# Side-chain changes in a minibinder against a YqcI/YcgG family protein

The target was a YqcI/YcgG family protein from Alphaproteobacteria. Its binding site consisted of two helical stretches, each presenting a tryptophan, and an adjoining polar loop.

Target sequence: MQTSEPHPFAAAFGEFIANPDFPCVGAKSALARGGVKILAARDLTSAWNDLEIHSELVAWARAYRQNPGGFRSLAVVFATPGGLDEQQFEAALWARLQSLADKDAWKGLAPDPRVCADPDNPRFSLSFGGEAFFVVGLHPHASRPARRFAHPTLVFNLHDQFETLRREGRYERMRAAILARDEELAGSINPMLARHGEASEAAQYSGRAVGADWRPPFQDPRAA

The starting design was a helical minibinder of 94 residues: ESREEPREAVKEALKLLREARKEFLKTVDEGGGVDPRIKDLVLSKVAELFGESAARWFEAYIREEDGKVSPDRFRELIKDVIDQLEKMYELSFE

Computed backbone of the complex, before any changes:
Amino acid sequence: MQTSEPHPFAAAFGEFIANPDFPCVGAKSALARGGVKILAARDLTSAWNDLEIHSELVAWARAYRQNPGGFRSLAVVFATPGGLDEQQFEAALWARLQSLADKDAWKGLAPDPRVCADPDNPRFSLSFGGEAFFVVGLHPHASRPARRFAHPTLVFNLHDQFETLRREGRYERMRAAILARDEELAGSINPMLARHGEASEAAQYSGRAVGADWRPPFQDPRAA
Amino acid sequence: ESREEPREAVKEALKLLREARKEFLKTVDEGGGVDPRIKDLVLSKVAELFGESAARWFEAYIREEDGKVSPDRFRELIKDVIDQLEKMYELSFE
Repeated sequence: MQTSEPHPFAAAFGEFIANPDFPCVGAKSALARGGVKILAARDLTSAWNDLEIHSELVAWARAYRQNPGGFRSLAVVFATPGGLDEQQFEAALWARLQSLADKDAWKGLAPDPRVCADPDNPRFSLSFGGEAFFVVGLHPHASRPARRFAHPTLVFNLHDQFETLRREGRYERMRAAILARDEELAGSINPMLARHGEASEAAQYSGRAVGADWRPPFQDPRAA
Repeated sequence: ESREEPREAVKEALKLLREARKEFLKTVDEGGGVDPRIKDLVLSKVAELFGESAARWFEAYIREEDGKVSPDRFRELIKDVIDQLEKMYELSFE
């Protein structure tokens, strides 16, 4: 089955981001400027679309490297499965990321030298095409409304976009705005966002609230 | 090391699936349906390479309403799997 066909729910994703209550101001900015690309995939628990997804991640990294600036996001919207609970979704998210990372290593691509490739390190970030990414998982059973989208989705954000904000002294303001909007939407403080700086950002990928001892269920494909 | 092991596994899977496709086409050309052994072999490889959910989806996809395996849909399945493996194999030359 080819994945070049439009995903039937791509428009729904755009509307989810565009909703005034959606808290991620960076994603809203990217959408408004045409910086959000949506890929269709079949099933989060399957590697069937990995080659297309990986090819797009590499192209995305290259395009960003050639013209840095502004927010842009690559969203992979999977048609199924819609029934995963938070723990199952986390497992599926990390299995998909592991498989994509294996393809990146198989192609011989080096990780982003500005982050740590060791998943036990607080500075750990996933890399594709030489650029580090921050991943946001969305799914129908997400405990936080900001993450509760009708289809399992992985949103890939270039890590350098956030590092640029840090260098410009603007990161904490953006983070505070996202945290406040997430709190307003959910009616409670997001415990993972409130624990900024305690562990790698990878703990935030799935949206499940995890303890301080959590480690990504991920093995660096280049360490072997 | 790890790059060479996945490459050899993909190469062996390609050889196996290309042989399976050849046998499938011969059986269909002779007026037969899809050989259950060939179907099971291909779906087993799909499960191994892409996951059990992919195999289950394809198992349902290739069947008509009467429960028989469609030769046209099975031909499409084998082609798509071989195309995926060829792309995986080519990836290792980058």

All structures and binding effects described here were computed rather than measured, and may be mistaken.

In the starting model, binder residues Phe50, Phe58, Asp80, Val81 and Gln84 gathered around target Trp48, while binder residues Pro6, Val10, Met88 and Ser92 met target Trp106. Each step was compared with the parent sequence, meaning the best design up to that point, and changes were carried forward only when they improved on it.

## Step 1: A54I

Ala54, in the binder's third helix, only grazed target Ser46. Replacing it with isoleucine brought a large predicted loss, and the parent sequence was kept. The variant could not be placed on the target with confidence. One possible reason was that a bulky, branched side chain had no room so near the target loop.

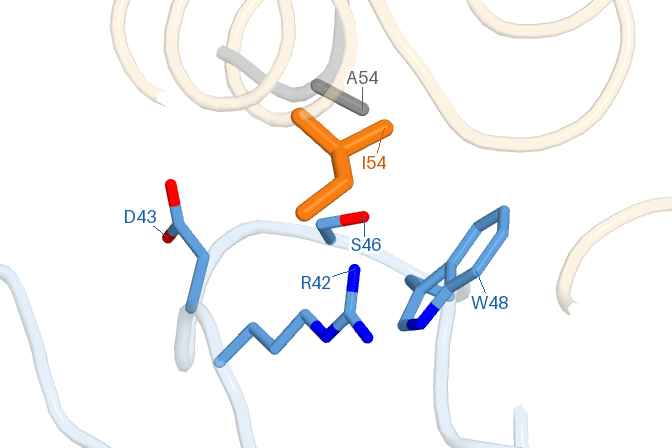
The A54I change near target Arg42, Asp43, Ser46 and Trp48, with the old side chain gray, the new one orange and target residues blue. Dashes in these pictures mark polar contacts in a single prediction; the text counts only contacts that most of the models share.

## Step 2: P6M and W57E

Pro6, in the binder's first helix, rested against target Trp106, and Trp57, in its third, lay against target Met1 and Arg42. With both replaced, predicted affinity was much higher, and the pair entered the parent sequence.

Met6 kept the Trp106 contact and Glu57 formed a salt bridge with Arg42, although binder Phe50 lost its backbone hydrogen bond to target Ser46. Charge pairing may have helped, as may removing a proline from a helix, but neither change was tested alone.

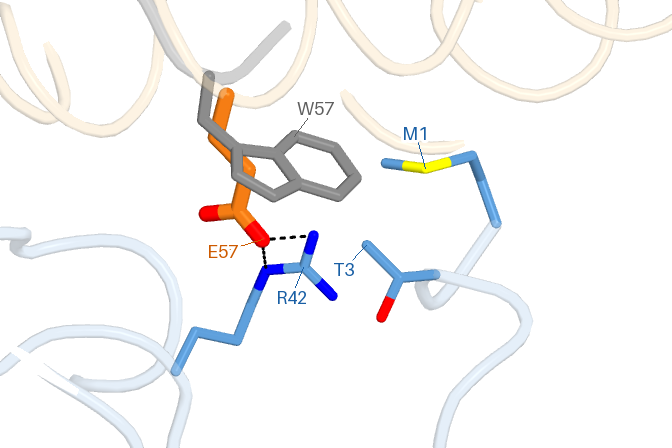
The W57E change with target Met1, Thr3 and Arg42.

## Step 3: V81S

Val81, in the binder's fourth helix, touched target Trp48. Serine left predicted affinity about the same and was not adopted. It scarcely reached the ring, and binder Asp80 lost contact with target Met1. The other side chains around Trp48 may have made the valine dispensable.

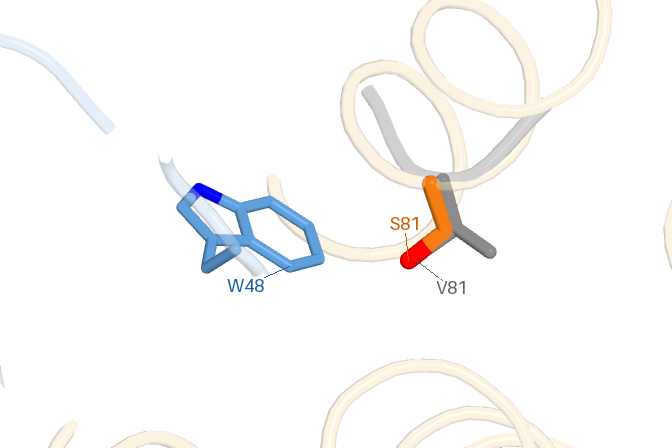
The V81S change beside target Trp48.

## Step 4: Q84V

One turn farther along, binder Gln84 lay against target Trp48 and hydrogen-bonded to its backbone. Valine was strongly disfavored by the calculation, so glutamine stayed.

Val84 still touched Trp48 but made no hydrogen bond. Binder Ser92 gained contact with target Trp106, while binder Leu91 lost target Lys103. The missing bond may have mattered in this parent sequence, and valine's branching close to the backbone also tends to suit helices poorly.

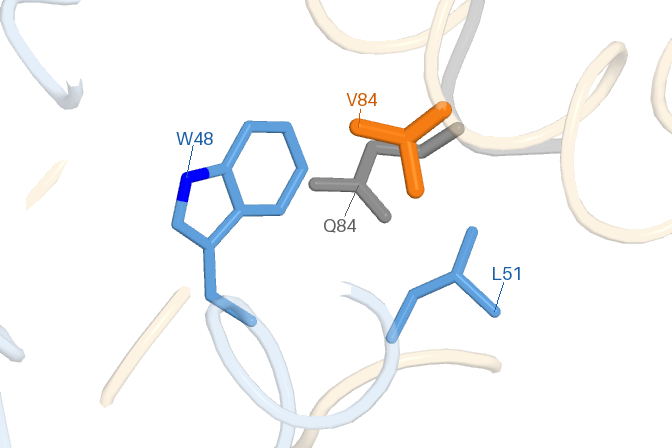
The Q84V change with target Trp48 and Leu51.

## Step 5: E76M and Q84F

Both changes fell in the binder's fourth helix, where Glu76 touched target Met1 and Gln84 held target Trp48 by packing and a hydrogen bond. Together they gave a large predicted loss and were discarded. No reliable binding arrangement emerged. A rigid ring at position 84 might have fitted poorly, but its effect could not be separated from that of E76M.

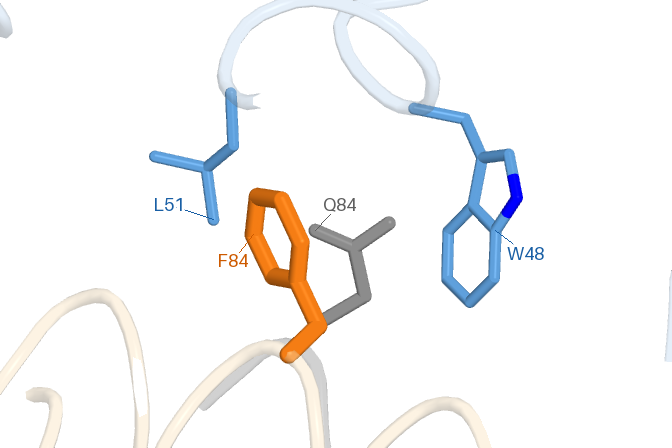
The Q84F change near target Trp48 and Leu51, with the variant laid onto the earlier design's pose.

## Step 6: E1M

Glu1, in the loop at the binder's amino terminus, made only glancing contact with target Trp106. Methionine was favored by the calculation and joined the parent sequence. The new residue had no steady partner on the target, and binder Tyr61 lost a contact with the target's own Met1. The contacts did not explain the gain.

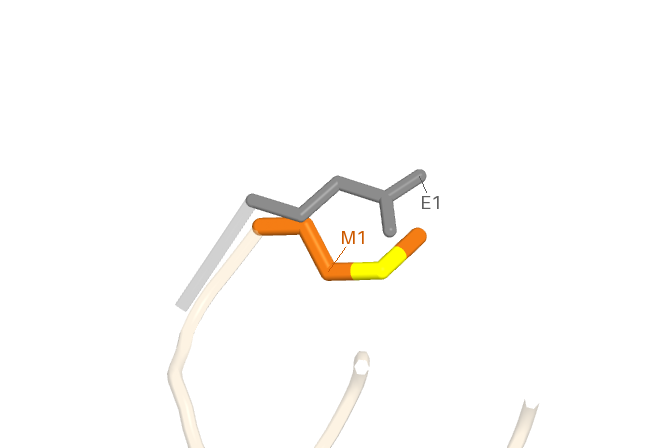
The E1M change, with no target residue close enough to be drawn.

## Step 7: S2D

The next binder residue, Ser2, also brushed target Trp106. Aspartate produced no appreciable predicted gain or loss, and serine was retained. Asp2 remained at the fringe of Trp106, while binder Leu91 lost its contact with that ring. Position 2 was probably too peripheral for the added charge to matter.

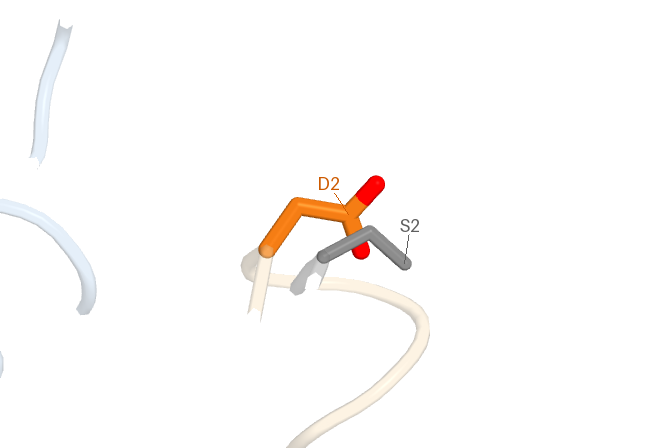
The S2D change, with no target residue near enough to appear.

## Step 8: S53N and L91Q

Ser53, in the binder's third helix, hydrogen-bonded to target Thr45. Leu91, in its fourth, contacted target Lys103, Trp106 and Lys107. Predicted affinity was much lower for the double variant, and neither change was kept.

Asn53 preserved the hydrogen bond and added packing against Thr45, whereas Gln91 met target Leu51 in place of the leucine's partners. Binder Phe93 reached Trp106, and binder Glu57 came close to the like-charged target Asp43. Lost nonpolar packing, charge repulsion or both could have been responsible.

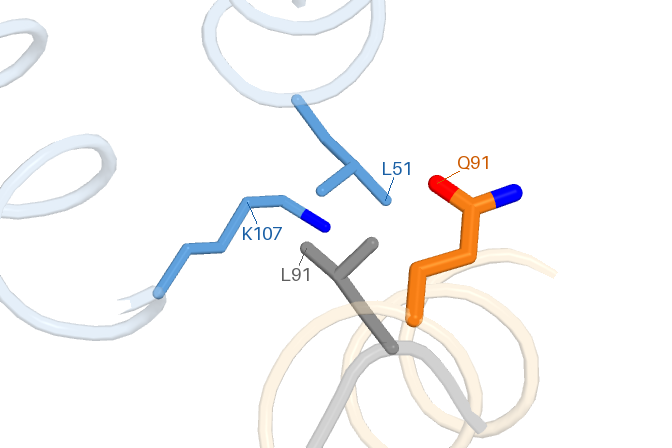
The L91Q change with target Leu51 and Lys107, with the old binder laid onto the new pose.

## Step 9: D80K and L91E

In the binder's fourth helix, Asp80 touched target Trp48, and Leu91 lay among target Lys103, Trp106 and Lys107. The calculation strongly disfavored the two changes, leaving the parent sequence as it was.

The modelled complex was too uncertain to interpret. Lysines offer hydrocarbon stems as well as charged tips, so leucine may have suited this patch better than glutamate did. The charge reversal at position 80 was another possible cause.

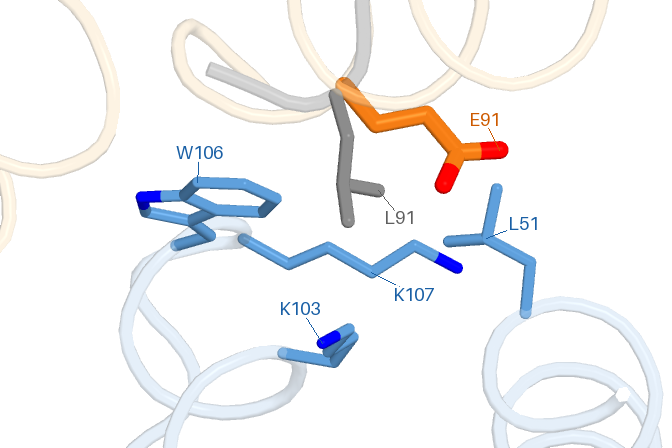
The L91E change with target Leu51, Lys103, Trp106 and Lys107.

## Step 10: Q84Y

Binder Gln84, still packed against target Trp48 and bonded to its backbone, was changed to tyrosine. The result was a large predicted loss, and the change was dropped.

Tyr84 touched target Trp48 and Leu51 and hydrogen-bonded to the backbone of target Ala47 instead. Binder Tyr61 regained target Met1, while binder Leu91 lost target Trp106. Accommodating the large ring may have disturbed the fit farther along the helix.

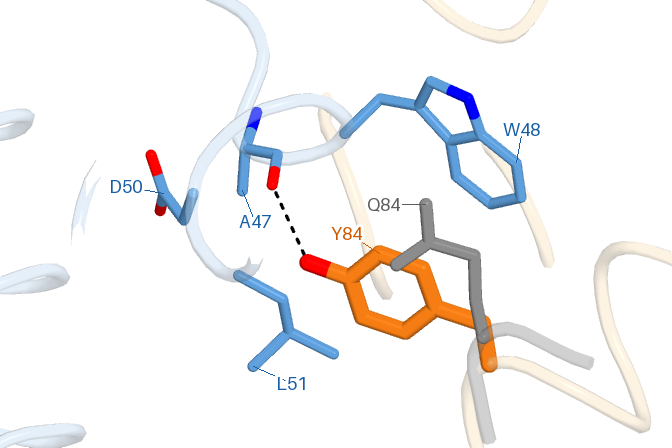
The Q84Y change with target Ala47, Trp48, Asp50 and Leu51.

## Step 11: S92Y

Ser92, near the end of the binder's fourth helix, touched target Trp106. Predicted affinity was higher with tyrosine, which was carried forward.

Tyr92 lay against target Leu51, His54, Lys103, Trp106 and Lys107 and hydrogen-bonded to His54. Binder Leu91 exchanged Lys103 and Trp106 for Leu51, binder Phe93 gained Trp106, and binder Asp80 lost target Trp48. The ring probably filled space between the two target helices that serine could not span, while its hydroxyl found a polar partner.

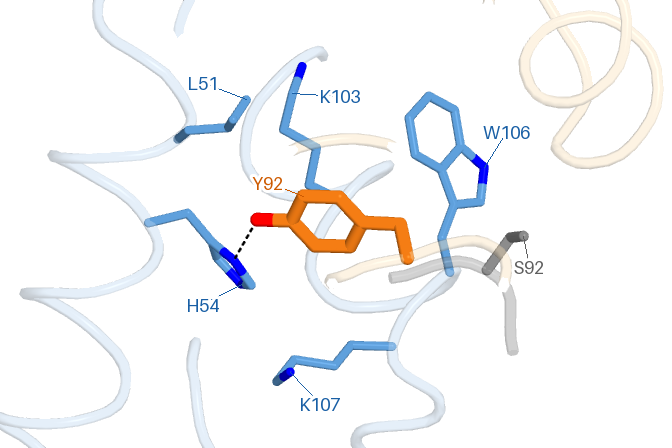
The S92Y change with target Leu51, His54, Lys103, Trp106 and Lys107.

## Step 12: R3M

Arg3, in the binder's first helix, leaned on target Trp106 and hydrogen-bonded to its backbone. The calculation was essentially indifferent to methionine, so arginine remained. Met3 kept the packing without the hydrogen bond, suggesting that this bond added little, perhaps because water could readily replace it.

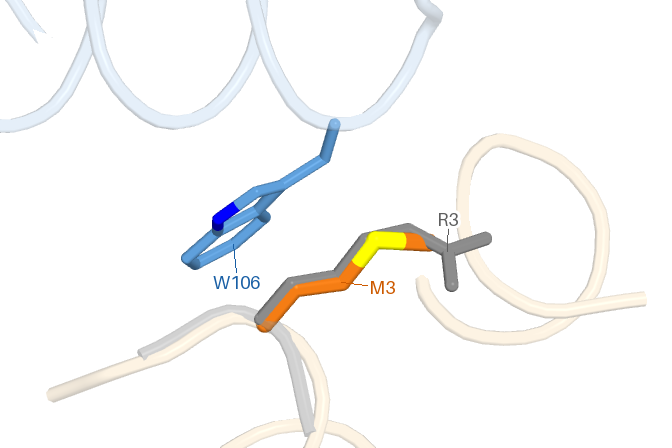
The R3M change beside target Trp106.

## Step 13: M88V

Met88, in the binder's fourth helix, contacted target Leu51. With valine, predicted affinity was essentially unchanged, and the parent sequence stood. Val88 also reached Leu51, so a shorter nonpolar side chain seemed sufficient, and branching was tolerated at this point in the helix.

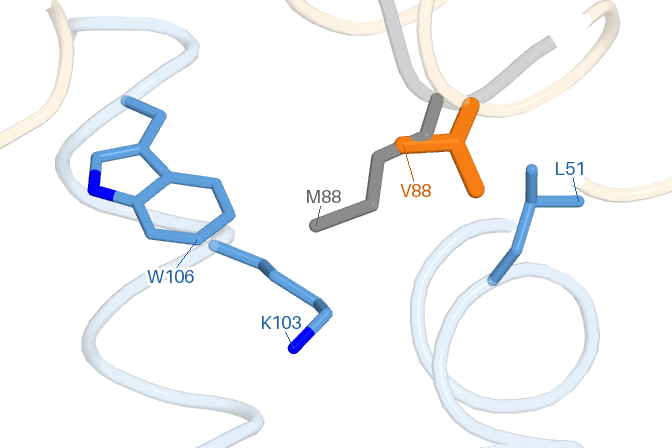
The M88V change with target Leu51, Lys103 and Trp106.

## Step 14: Q84L

Leucine replaced binder Gln84, which had retained its packing and hydrogen bond with target Trp48. The change was neither favored nor disfavored by the calculation and was not adopted.

Leu84 gave up the hydrogen bond but touched both Trp48 and target Leu51. Leucine suits a helix better than valine and is smaller than tyrosine, which might explain the contrast with steps 4 and 10. However, the parent sequence now carried Tyr92, which could have made position 84 less critical.

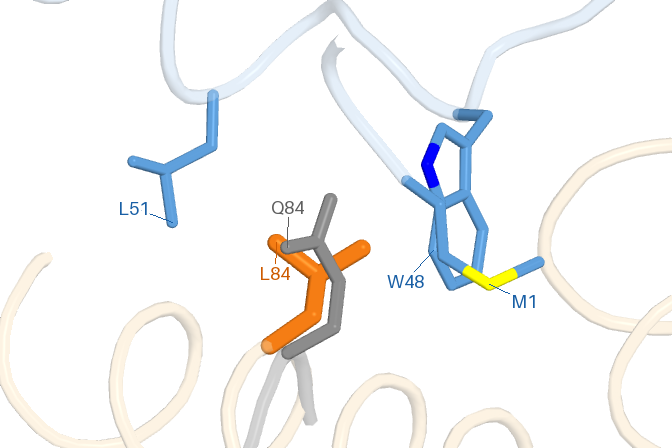
The Q84L change with target Met1, Trp48 and Leu51.

## Step 15: L49S and Y92E

Leu49, in the binder's second helix, lightly touched target Ala47. Binder Tyr92 contacted target Leu51, His54, Lys103, Trp106 and Lys107, with a hydrogen bond to His54. A large predicted loss followed the double change, and both residues were restored.

Ser49 still grazed Ala47, but Glu92 kept only a marginal contact with Lys107. The binder shifted: its Leu91 left Leu51 and its Phe93 left Trp106, while its Asp80 met target Trp48 and its Met88 met Trp106. Removal of the tyrosine ring was a likely cause, although L49S might also have weakened the binder's own fold.

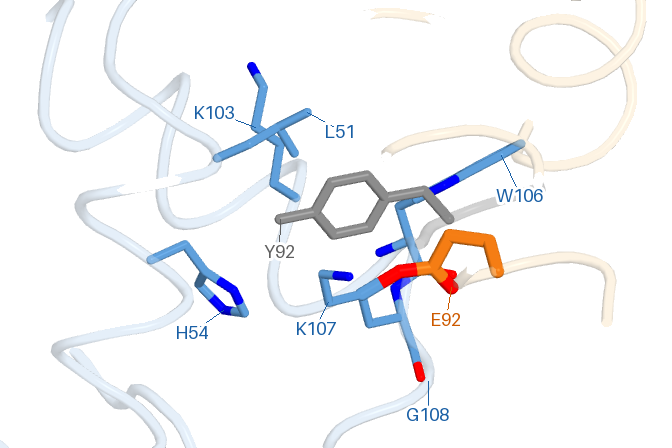
The Y92E change with target Leu51, His54, Lys103, Trp106, Lys107 and Gly108.

## Step 16: Q84K

Binder Gln84, the hydrogen-bonding and packing partner of target Trp48, became lysine. Predicted affinity stayed about level, and glutamine was kept. Lys84 reproduced both interactions and added a salt bridge to target Glu52. The cost of drawing charged groups away from water may have offset the new attraction.

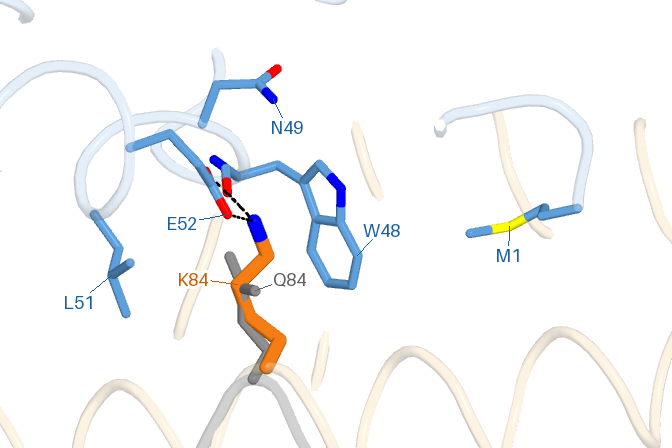
The Q84K change with target Met1, Trp48, Asn49, Leu51 and Glu52.

## Step 17: Q84S

Serine shortened the side chain at binder position 84, where glutamine lay against target Trp48 and bonded to its backbone. There was no clear predicted gain or loss, and the parent sequence was retained.

Ser84 touched Trp48 without the hydrogen bond. Meanwhile, binder Asp80 hydrogen-bonded to the backbone of target Met1, and binder Lys87 reached target Leu51. These contacts may have compensated, or the glutamine's bond may have been dispensable with Tyr92 present.

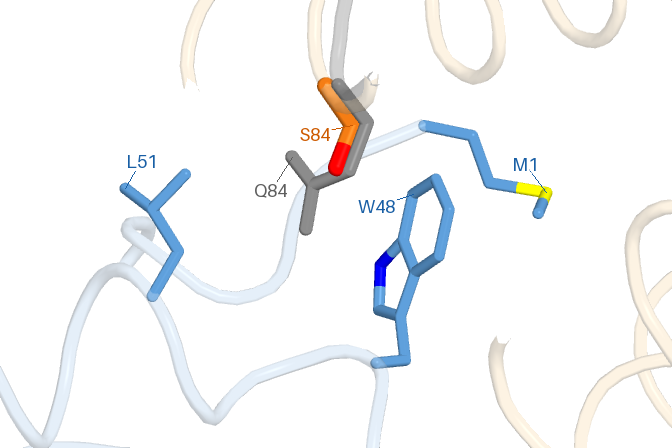
The Q84S change with target Met1, Trp48 and Leu51.

## The resulting design

The best design carried E1M, P6M, W57E and S92Y: MSREEMREAVKEALKLLREARKEFLKTVDEGGGVDPRIKDLVLSKVAELFGESAAREFEAYIREEDGKVSPDRFRELIKDVIDQLEKMYELYFE

Its predicted affinity was much higher than that of the starting design, and its interface was modelled with confidence.

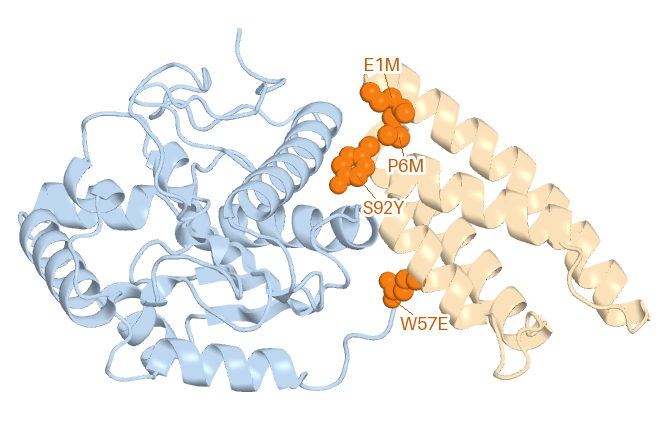
The whole final complex, with the target pale blue, the binder pale orange and the side chains that differ from the start as orange spheres.

## What the target wanted from a binder

The predictions favored nonpolar coverage of target Trp48, Leu51 and Trp106. Binder Phe50, Phe58, Val81 and Gln84 surrounded Trp48, binder Met88 and Leu91 covered Leu51, and binder Arg3, Met6 and Phe93 met Trp106. Tyrosine at binder position 92 gave the most readily explained gain, spanning both target helices and hydrogen-bonding to target His54.

Along the target loop and the adjoining helix, binder Glu57 paired with Arg42, Ser53 bonded to Thr45, and the Phe50 backbone bonded to that of Ala47. Glutamate at 57 was tested only together with methionine at 6, while methionine at binder position 1 was favored for no evident structural reason.

Binder positions 2, 3, 81 and 88 each tolerated the one replacement tried. Position 84 accepted leucine, lysine or serine once Tyr92 was present, but nothing surpassed glutamine. The predictions argued against isoleucine at 54 and, at least without Tyr92, valine or an aromatic ring at 84. On the less direct evidence of paired changes, they also favored keeping leucine at 91 and tyrosine at 92, and avoiding glutamine at 91 or glutamate at either, despite the nearby target lysines.